A leucine on one of the target's strands, with two methionines close by, formed the greasy centre of this site, and a glutamine and two arginines gave it a polar flank. The target was a YD repeat-containing protein from Xanthomonadaceae, or possibly one domain of it, and the binder was a helical miniprotein of 84 residues. The structures and binding effects described here, however plausible, were all computed and never measured.

Target sequence: MTRILYARDEAGNEHRVIQRLEAAGGEDAHGGARMVYTLEDGSPVRRVDSETFQIVSTGAYISAVEA

Starting binder: SNHAELAKKNPELQDFLWGLWDMLRPLGDSIIEDLKAFFSAFIDGLIKKGDPDAAGVSKEELEEFKKEFQKDPVAVLEEFKAAQ

The predicted pose of the binder on its target:
């Protein structure tokens, strides 16, 4: 399951964050699921809280834009 | 029990619930069965892992949370959101 979230950095630049809900380990796995966030280019993003994410490679914080 | 309090004890659980809430808002009822399935899989993964990072929440609490989510995932997510 995939969604696009919009977030803005401190400079005002807008980023598209790809949110993916995935089953971990595939069909033969012992269970598990994860929420994965990346930028459009595939750069990893981590969730900090309900409104804030961090671009892992730079450490930059980006804030969700209310839809 | 208070599902928001359980989430505070486990950062991975809290982050996952935020992600499910983000998906529920725009997509609505059409994804409810998928949310149930993914949440159950997530909880089963936490239980199986026996994770020190999950030290604030017992297996019994996680099994109960899984059951409550299966009964009414919208209510659980709304209570979680309201408690923030």

The binder met the target mainly through its second and third helices. Helix 2 laid Phe16, Leu20 and Met23 around that central leucine, the target's Leu21, and brought Trp18 and Asp22 up to the target's Arg47. Helix 3 added Phe38, over the target's Met1, Leu21, Glu22 and Ala23, and Phe42, against the target's Ala33. Each variant was made from the best design so far, the reference, and compared with it.

The first change was M23F, and its predicted consequence for complex formation was a gain. The binder's Met23 had reached from helix 2 into a patch formed by the target's Met1, Arg3, Gln19, Leu21 and Met35. Phenylalanine kept all of these and also reached the target's Thr2. Nearby, the target's Gln19 exchanged a hydrogen bond with the backbone of the binder's Gly19 for one with the binder's Asp22. A broad, rigid ring probably covered this patch better than a flexible methionine. This variant became the reference.

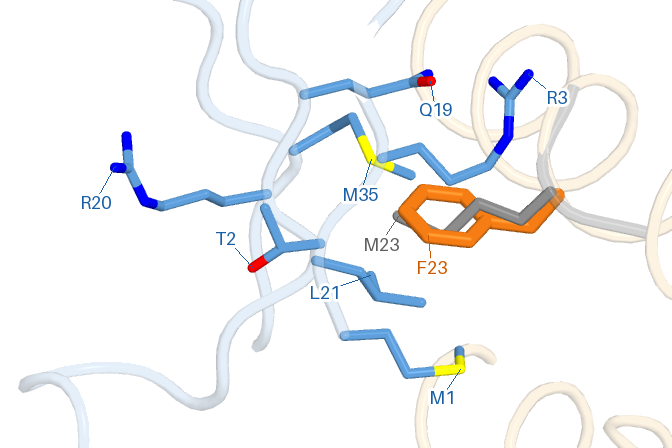
M23F, old side chain in gray and new in orange, with target residues including Met1, Thr2, Gln19 and Leu21 in blue. Only one of the repeated predictions is pictured each time, with dashes for its possible hydrogen bonds; the description keeps to bonds found in a majority of the models.

A change was then made in helix 3, L35M, and the modelled outcome for binding was a decline. The binder's Leu35 had only grazed the target's Met1, and methionine found no lasting contact. The binder's Asp15 also came off the target's Arg47, and its Leu20 off the target's Leu21. Those indirect losses suggested that Leu35 helped hold the binding helices in position.

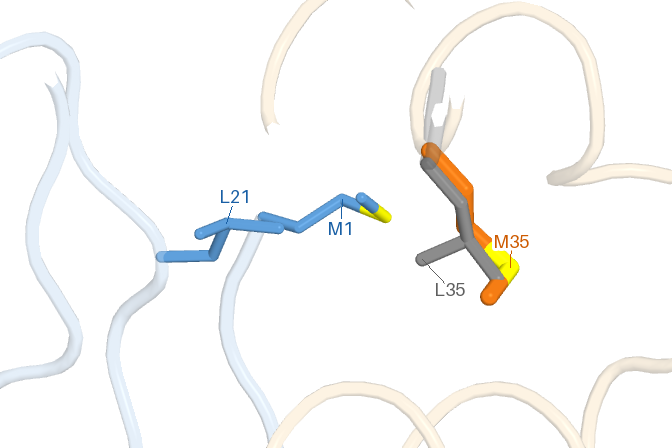
L35M beside the target's Met1 and Leu21.

F23T/A41N/F42N made predicted binding far weaker, and the binder could no longer be placed reliably. Its Phe23 had filled the central patch, its Phe42 had rested on the target's Ala33, and its Ala41 had skimmed the target's Gly32 and Ala33. Trading two aromatic rings for small polar groups presumably removed much of the buried nonpolar surface, though the damage could not be assigned to any single change.

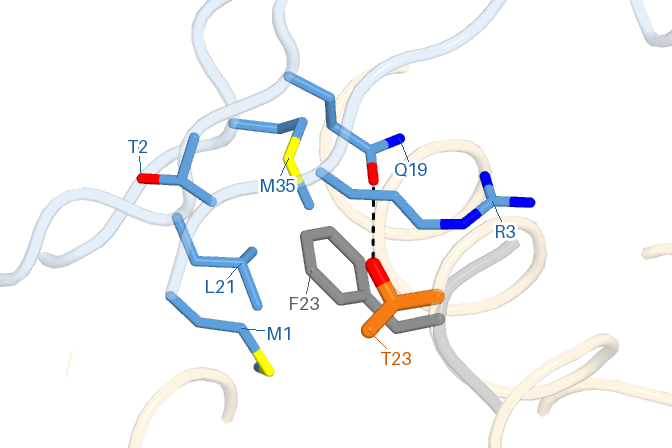
F23T among the target's Met1, Arg3, Gln19, Leu21 and Met35.

For A41M, the model expected binding to hold. At this helix 3 position, alanine's light touch on the target's Gly32 and Ala33 gave way to firmer packing on Gly32. A loop glycine offers little surface to bury, which may be why the longer side chain earned nothing. The reference kept its alanine.

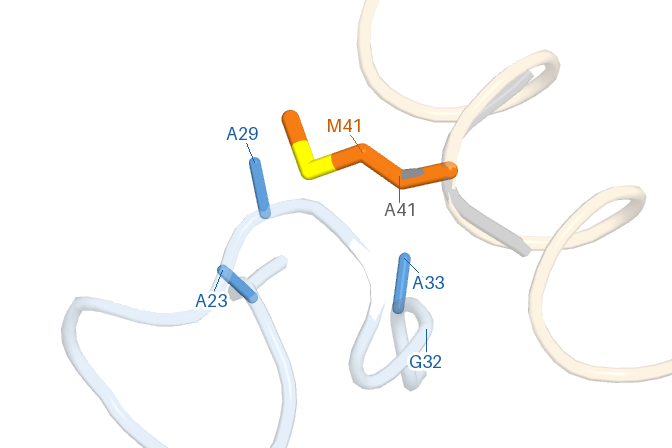
A41M near the target's Ala23, Gly32 and Ala33.

After R25E/F38L/A41F, computed binding to the target was reduced. The binder's Arg25, on helix 2, had sat near the like charge of the target's Arg3 while forming a salt bridge with the target's Glu66; glutamate engaged neither. On helix 3, Leu38 kept the target's Leu21 and picked up Ala33 but let go of Met1, Glu22 and Ala23, while the binder's Phe41 lay on the target's Gly32. The binder's Asp15 again left the target's Arg47. The lost salt bridge and the smaller residue at 38 were both plausible causes.

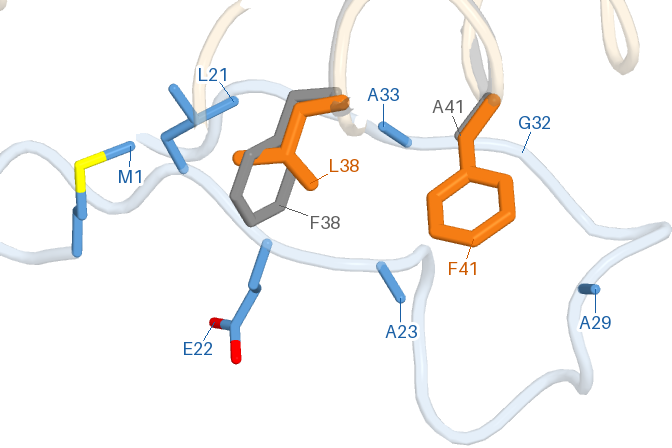
F38L and A41F with the target's Met1, Leu21, Glu22, Gly32 and Ala33.

G45Y amounted to a neutral change in the prediction. Further along helix 3, Gly45 had just brushed the target's Gly32, and even a tyrosine did no more than brush Gly31 and Gly32 of that loop. The position apparently had room for bulk but little to press it against, and the change was not kept.

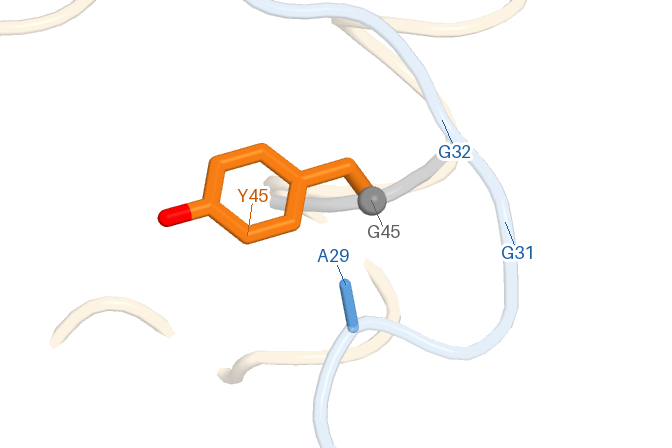
G45Y next to the target's Ala29, Gly31 and Gly32.

With D22A/R25L/L35Y, the predicted consequence for the complex was a large loss, leaving no trustworthy binding arrangement. The binder's Asp22 had hydrogen-bonded to the target's Gln19 and paired with its Arg47, and the binder's Arg25 had paired with the target's Glu66. Alanine and leucine could supply neither salt bridge, and tyrosine added bulk where the binder's Leu35 had already proved sensitive. Any of the three could have contributed.

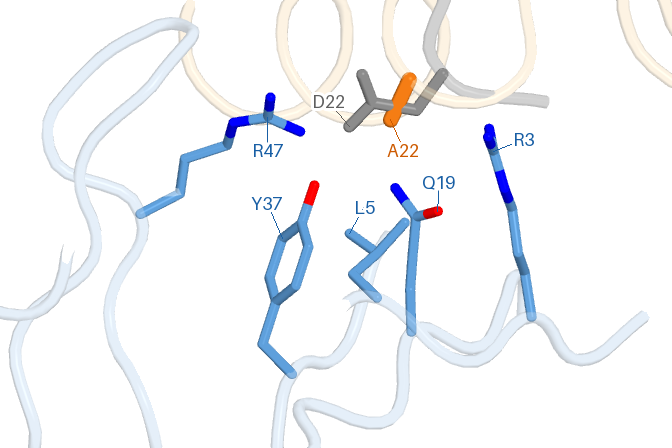
D22A with the target's Arg3, Gln19, Tyr37 and Arg47.

The binder next received D22K alone, and the outcome was a steep decline in modelled binding, again without a dependable placement. This isolated the helix 2 aspartate. Lysine put a positive charge where a carboxylate had met the target's Arg47 and Gln19, with the target's Arg3 also close, so attraction probably turned into repulsion. A reversal like this could not show what merely removing the charge would cost.

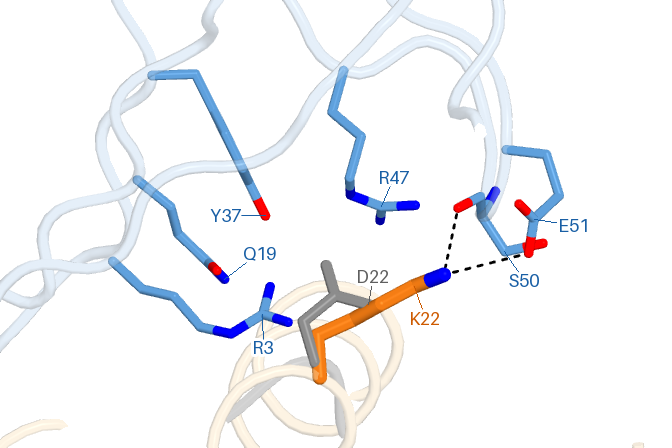
D22K with the target's Arg3, Gln19, Arg47 and Glu51.

F38R made binding weaker in the model. Arginine still lay across the target's Leu21 and Ala23 and reached Ala33, but it lost the phenylalanine's contacts with the target's Met1 and Glu22, and formed no salt bridge with that glutamate. The binder's Asp15 also slipped off the target's Arg47. A flexible, charged side chain seemed a poor substitute for a ring on this largely nonpolar surface.

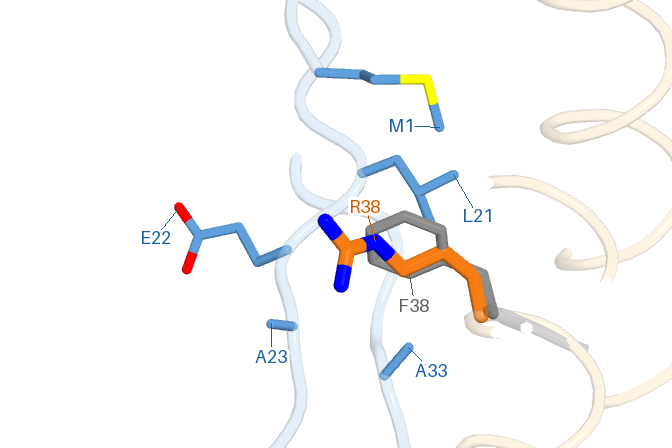
F38R over the target's Met1, Leu21, Glu22, Ala23 and Ala33.

For G19M, the model expected binding to fall. The binder's Gly19 sat where helix 2 passed lightly over the target's Gln19, Met35, Tyr37 and Arg47. Methionine packed against the target's Met1, Arg3, Gln19 and Met35, but the whole binder shifted. Its Pro11 gained the target's Arg47 and Asp49, and its Glu12 the target's Met35, whereas its Asp15 lost Arg47 and its Phe16 lost the target's Ala33 and Arg34. The absence of a side chain was probably what had let the helix lie close, and the new contacts did not repay the displacement.

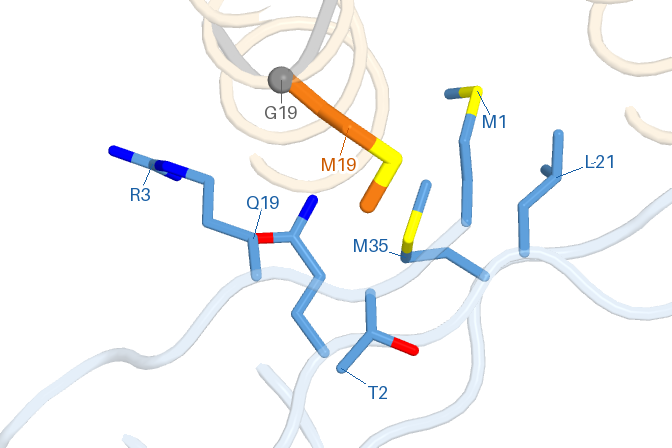
G19M, with the old binder laid onto the new pose, near the target's Met1, Arg3, Gln19 and Met35.

After D15N/P26A/F38Y, predicted binding to the target was improved. On helix 2, Asn15 kept the aspartate's packing against the target's Arg47 and added a hydrogen bond to that residue's backbone. The binder's Ala26 touched the target's Arg3 as proline had, and alanine generally suits a helix better. The binder's Tyr38 held the target's Met1, Leu21 and Glu22, giving up Ala23. The new hydrogen bond was an attractive explanation, but none of the changes was tested alone. All three were carried into the new reference.

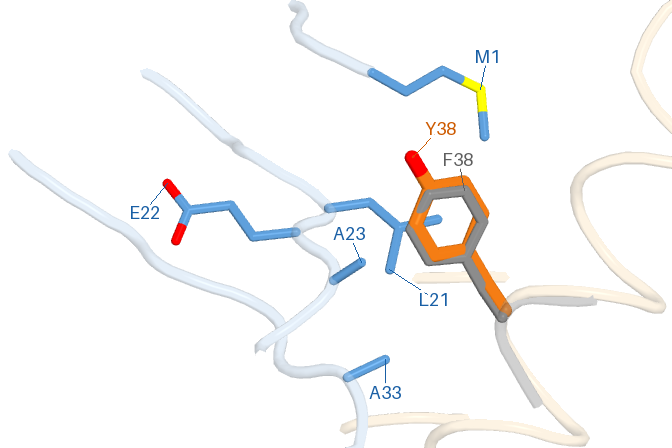
F38Y over the target's Met1, Leu21, Glu22 and Ala23.

W18Y/A41M/E60K came out neutral for computed binding. On helix 2, Tyr18 covered the target's Arg47 and Ser50 as tryptophan had, and also reached Asp49. The binder's Met41 again settled on the target's Gly32, and position 60, on helix 4, made no stable contact with either charge. The reference stayed as it was.

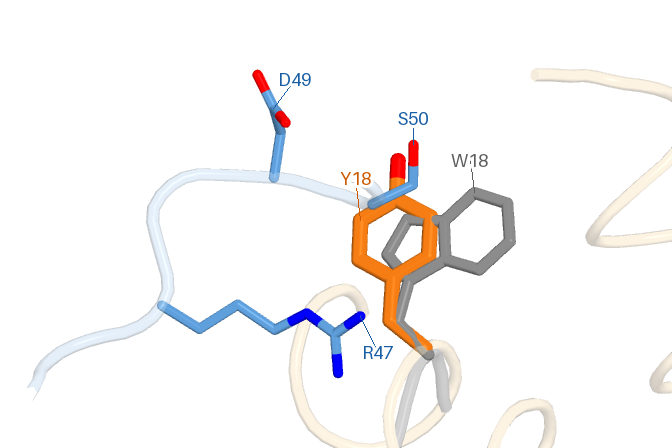
W18Y against the target's Arg47, Asp49 and Ser50.

For F23W, the predicted consequence for complex formation was a loss. Tryptophan touched the same target residues as phenylalanine and even added a hydrogen bond to the target's Gln19, but the binder's Leu20 parted from the target's Leu21. The larger ring may have propped helix 2 away from the surface. Phenylalanine thus looked the best fit among the residues tried here.

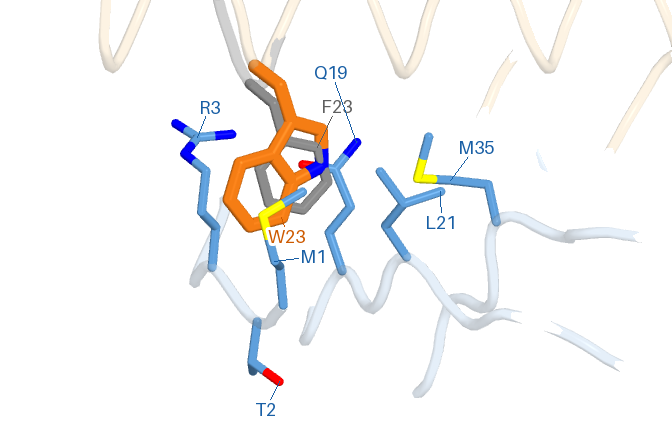
F23W among the target's Met1, Arg3, Gln19, Leu21 and Met35.

W18Y was then made on its own, and modelled binding was essentially unchanged. Tyrosine once more preserved the tryptophan's contacts with the target's Arg47 and Ser50 and added Asp49. Either aromatic face appeared adequate beside the arginine, and the reference retained tryptophan.

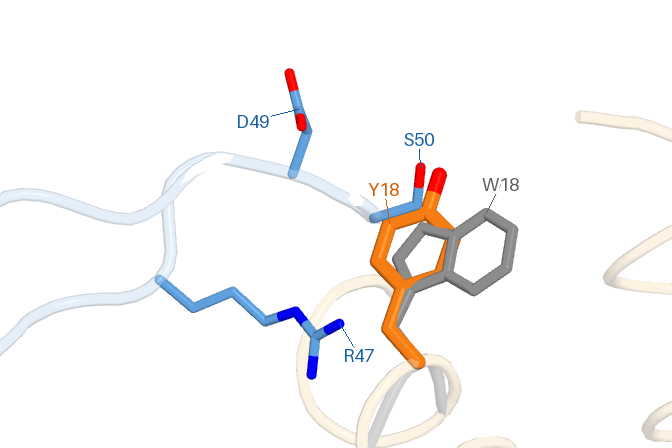
W18Y beside the target's Arg47, Asp49 and Ser50.

N15G/G19T/L35E made expected binding much weaker, and no convincing complex emerged. Glycine removed the binder side chain that had bonded to the backbone of the target's Arg47, and may have loosened helix 2. Threonine put a branched group at the binder's position 19, where methionine had fared poorly, and glutamate put a charge in place of the leucine near the target's Met1. Each was a plausible liability, and their shares could not be separated.

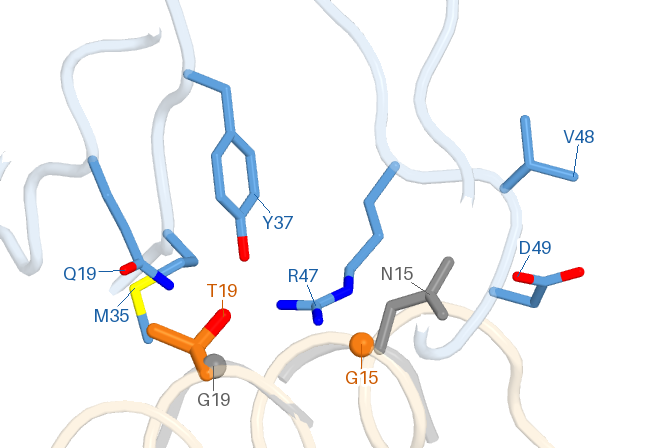
G19T and N15G, with the variant laid onto the earlier pose, near the target's Gln19, Met35, Tyr37 and Arg47.

For W18Y/A41M/K67A, the model expected binding to stay about level. The binder's Tyr18 again added the target's Asp49 to Arg47 and Ser50, and its Met41 now packed against the target's Ala23 as well as Gly32. Position 67, on helix 4, had no persistent target contact as lysine or alanine. Extra contacts at the rim again brought no clear benefit, and these changes were left behind.

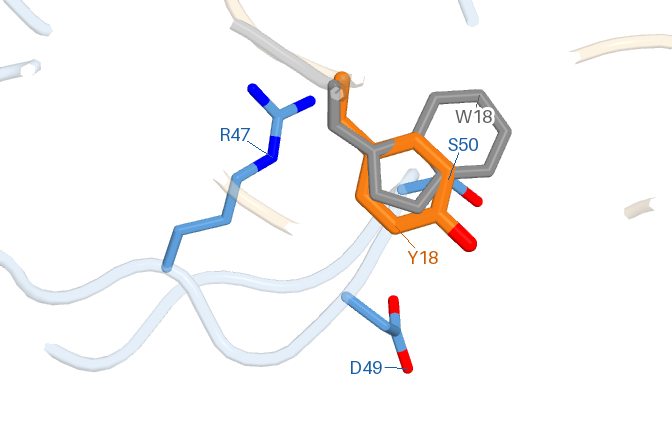
W18Y with the target's Arg47, Asp49 and Ser50.

The best design overall carried D15N/M23F/P26A/F38Y. It was predicted to bind far better than the starting binder, with a confidently modelled interface.

Final binder: SNHAELAKKNPELQNFLWGLWDFLRALGDSIIEDLKAYFSAFIDGLIKKGDPDAAGVSKEELEEFKKEFQKDPVAVLEEFKAAQ

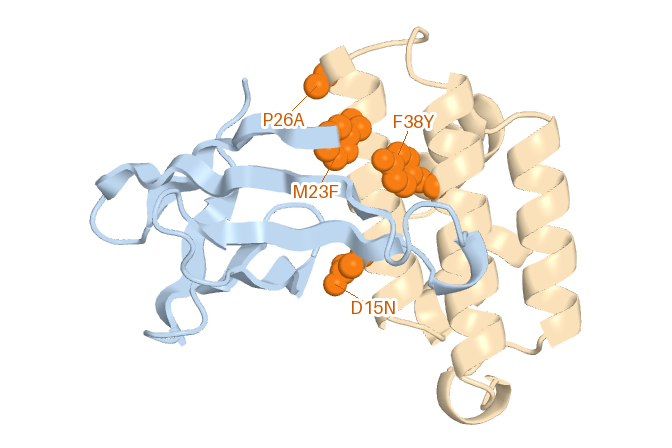
The final complex, with the target pale blue, the binder pale orange and the side chains that differ from the start as orange spheres.

Taken together, the predictions favored a binder that covered the target's Met1, Leu21, Ala33 and Met35 with well-fitted nonpolar side chains. On the binder, that meant phenylalanine at 23 in preference to methionine or tryptophan, an aromatic ring at 38, and support from Phe16, Leu20, Ile31 and Phe42. Around the target's Arg47 and Gln19, they favored the binder's Asp22 for its salt bridge and hydrogen bond, with tryptophan or tyrosine at 18. The binder's Asn15, Ala26 and Tyr38 were favored as a set, and its Gly19 and Leu35 were best left alone despite their slight contacts. The things to avoid in the binder were a positive charge at 22 or 38, bulk at 19, and small polar replacements for the interface phenylalanines, while larger residues at 41 and 45 offered no predicted advantage.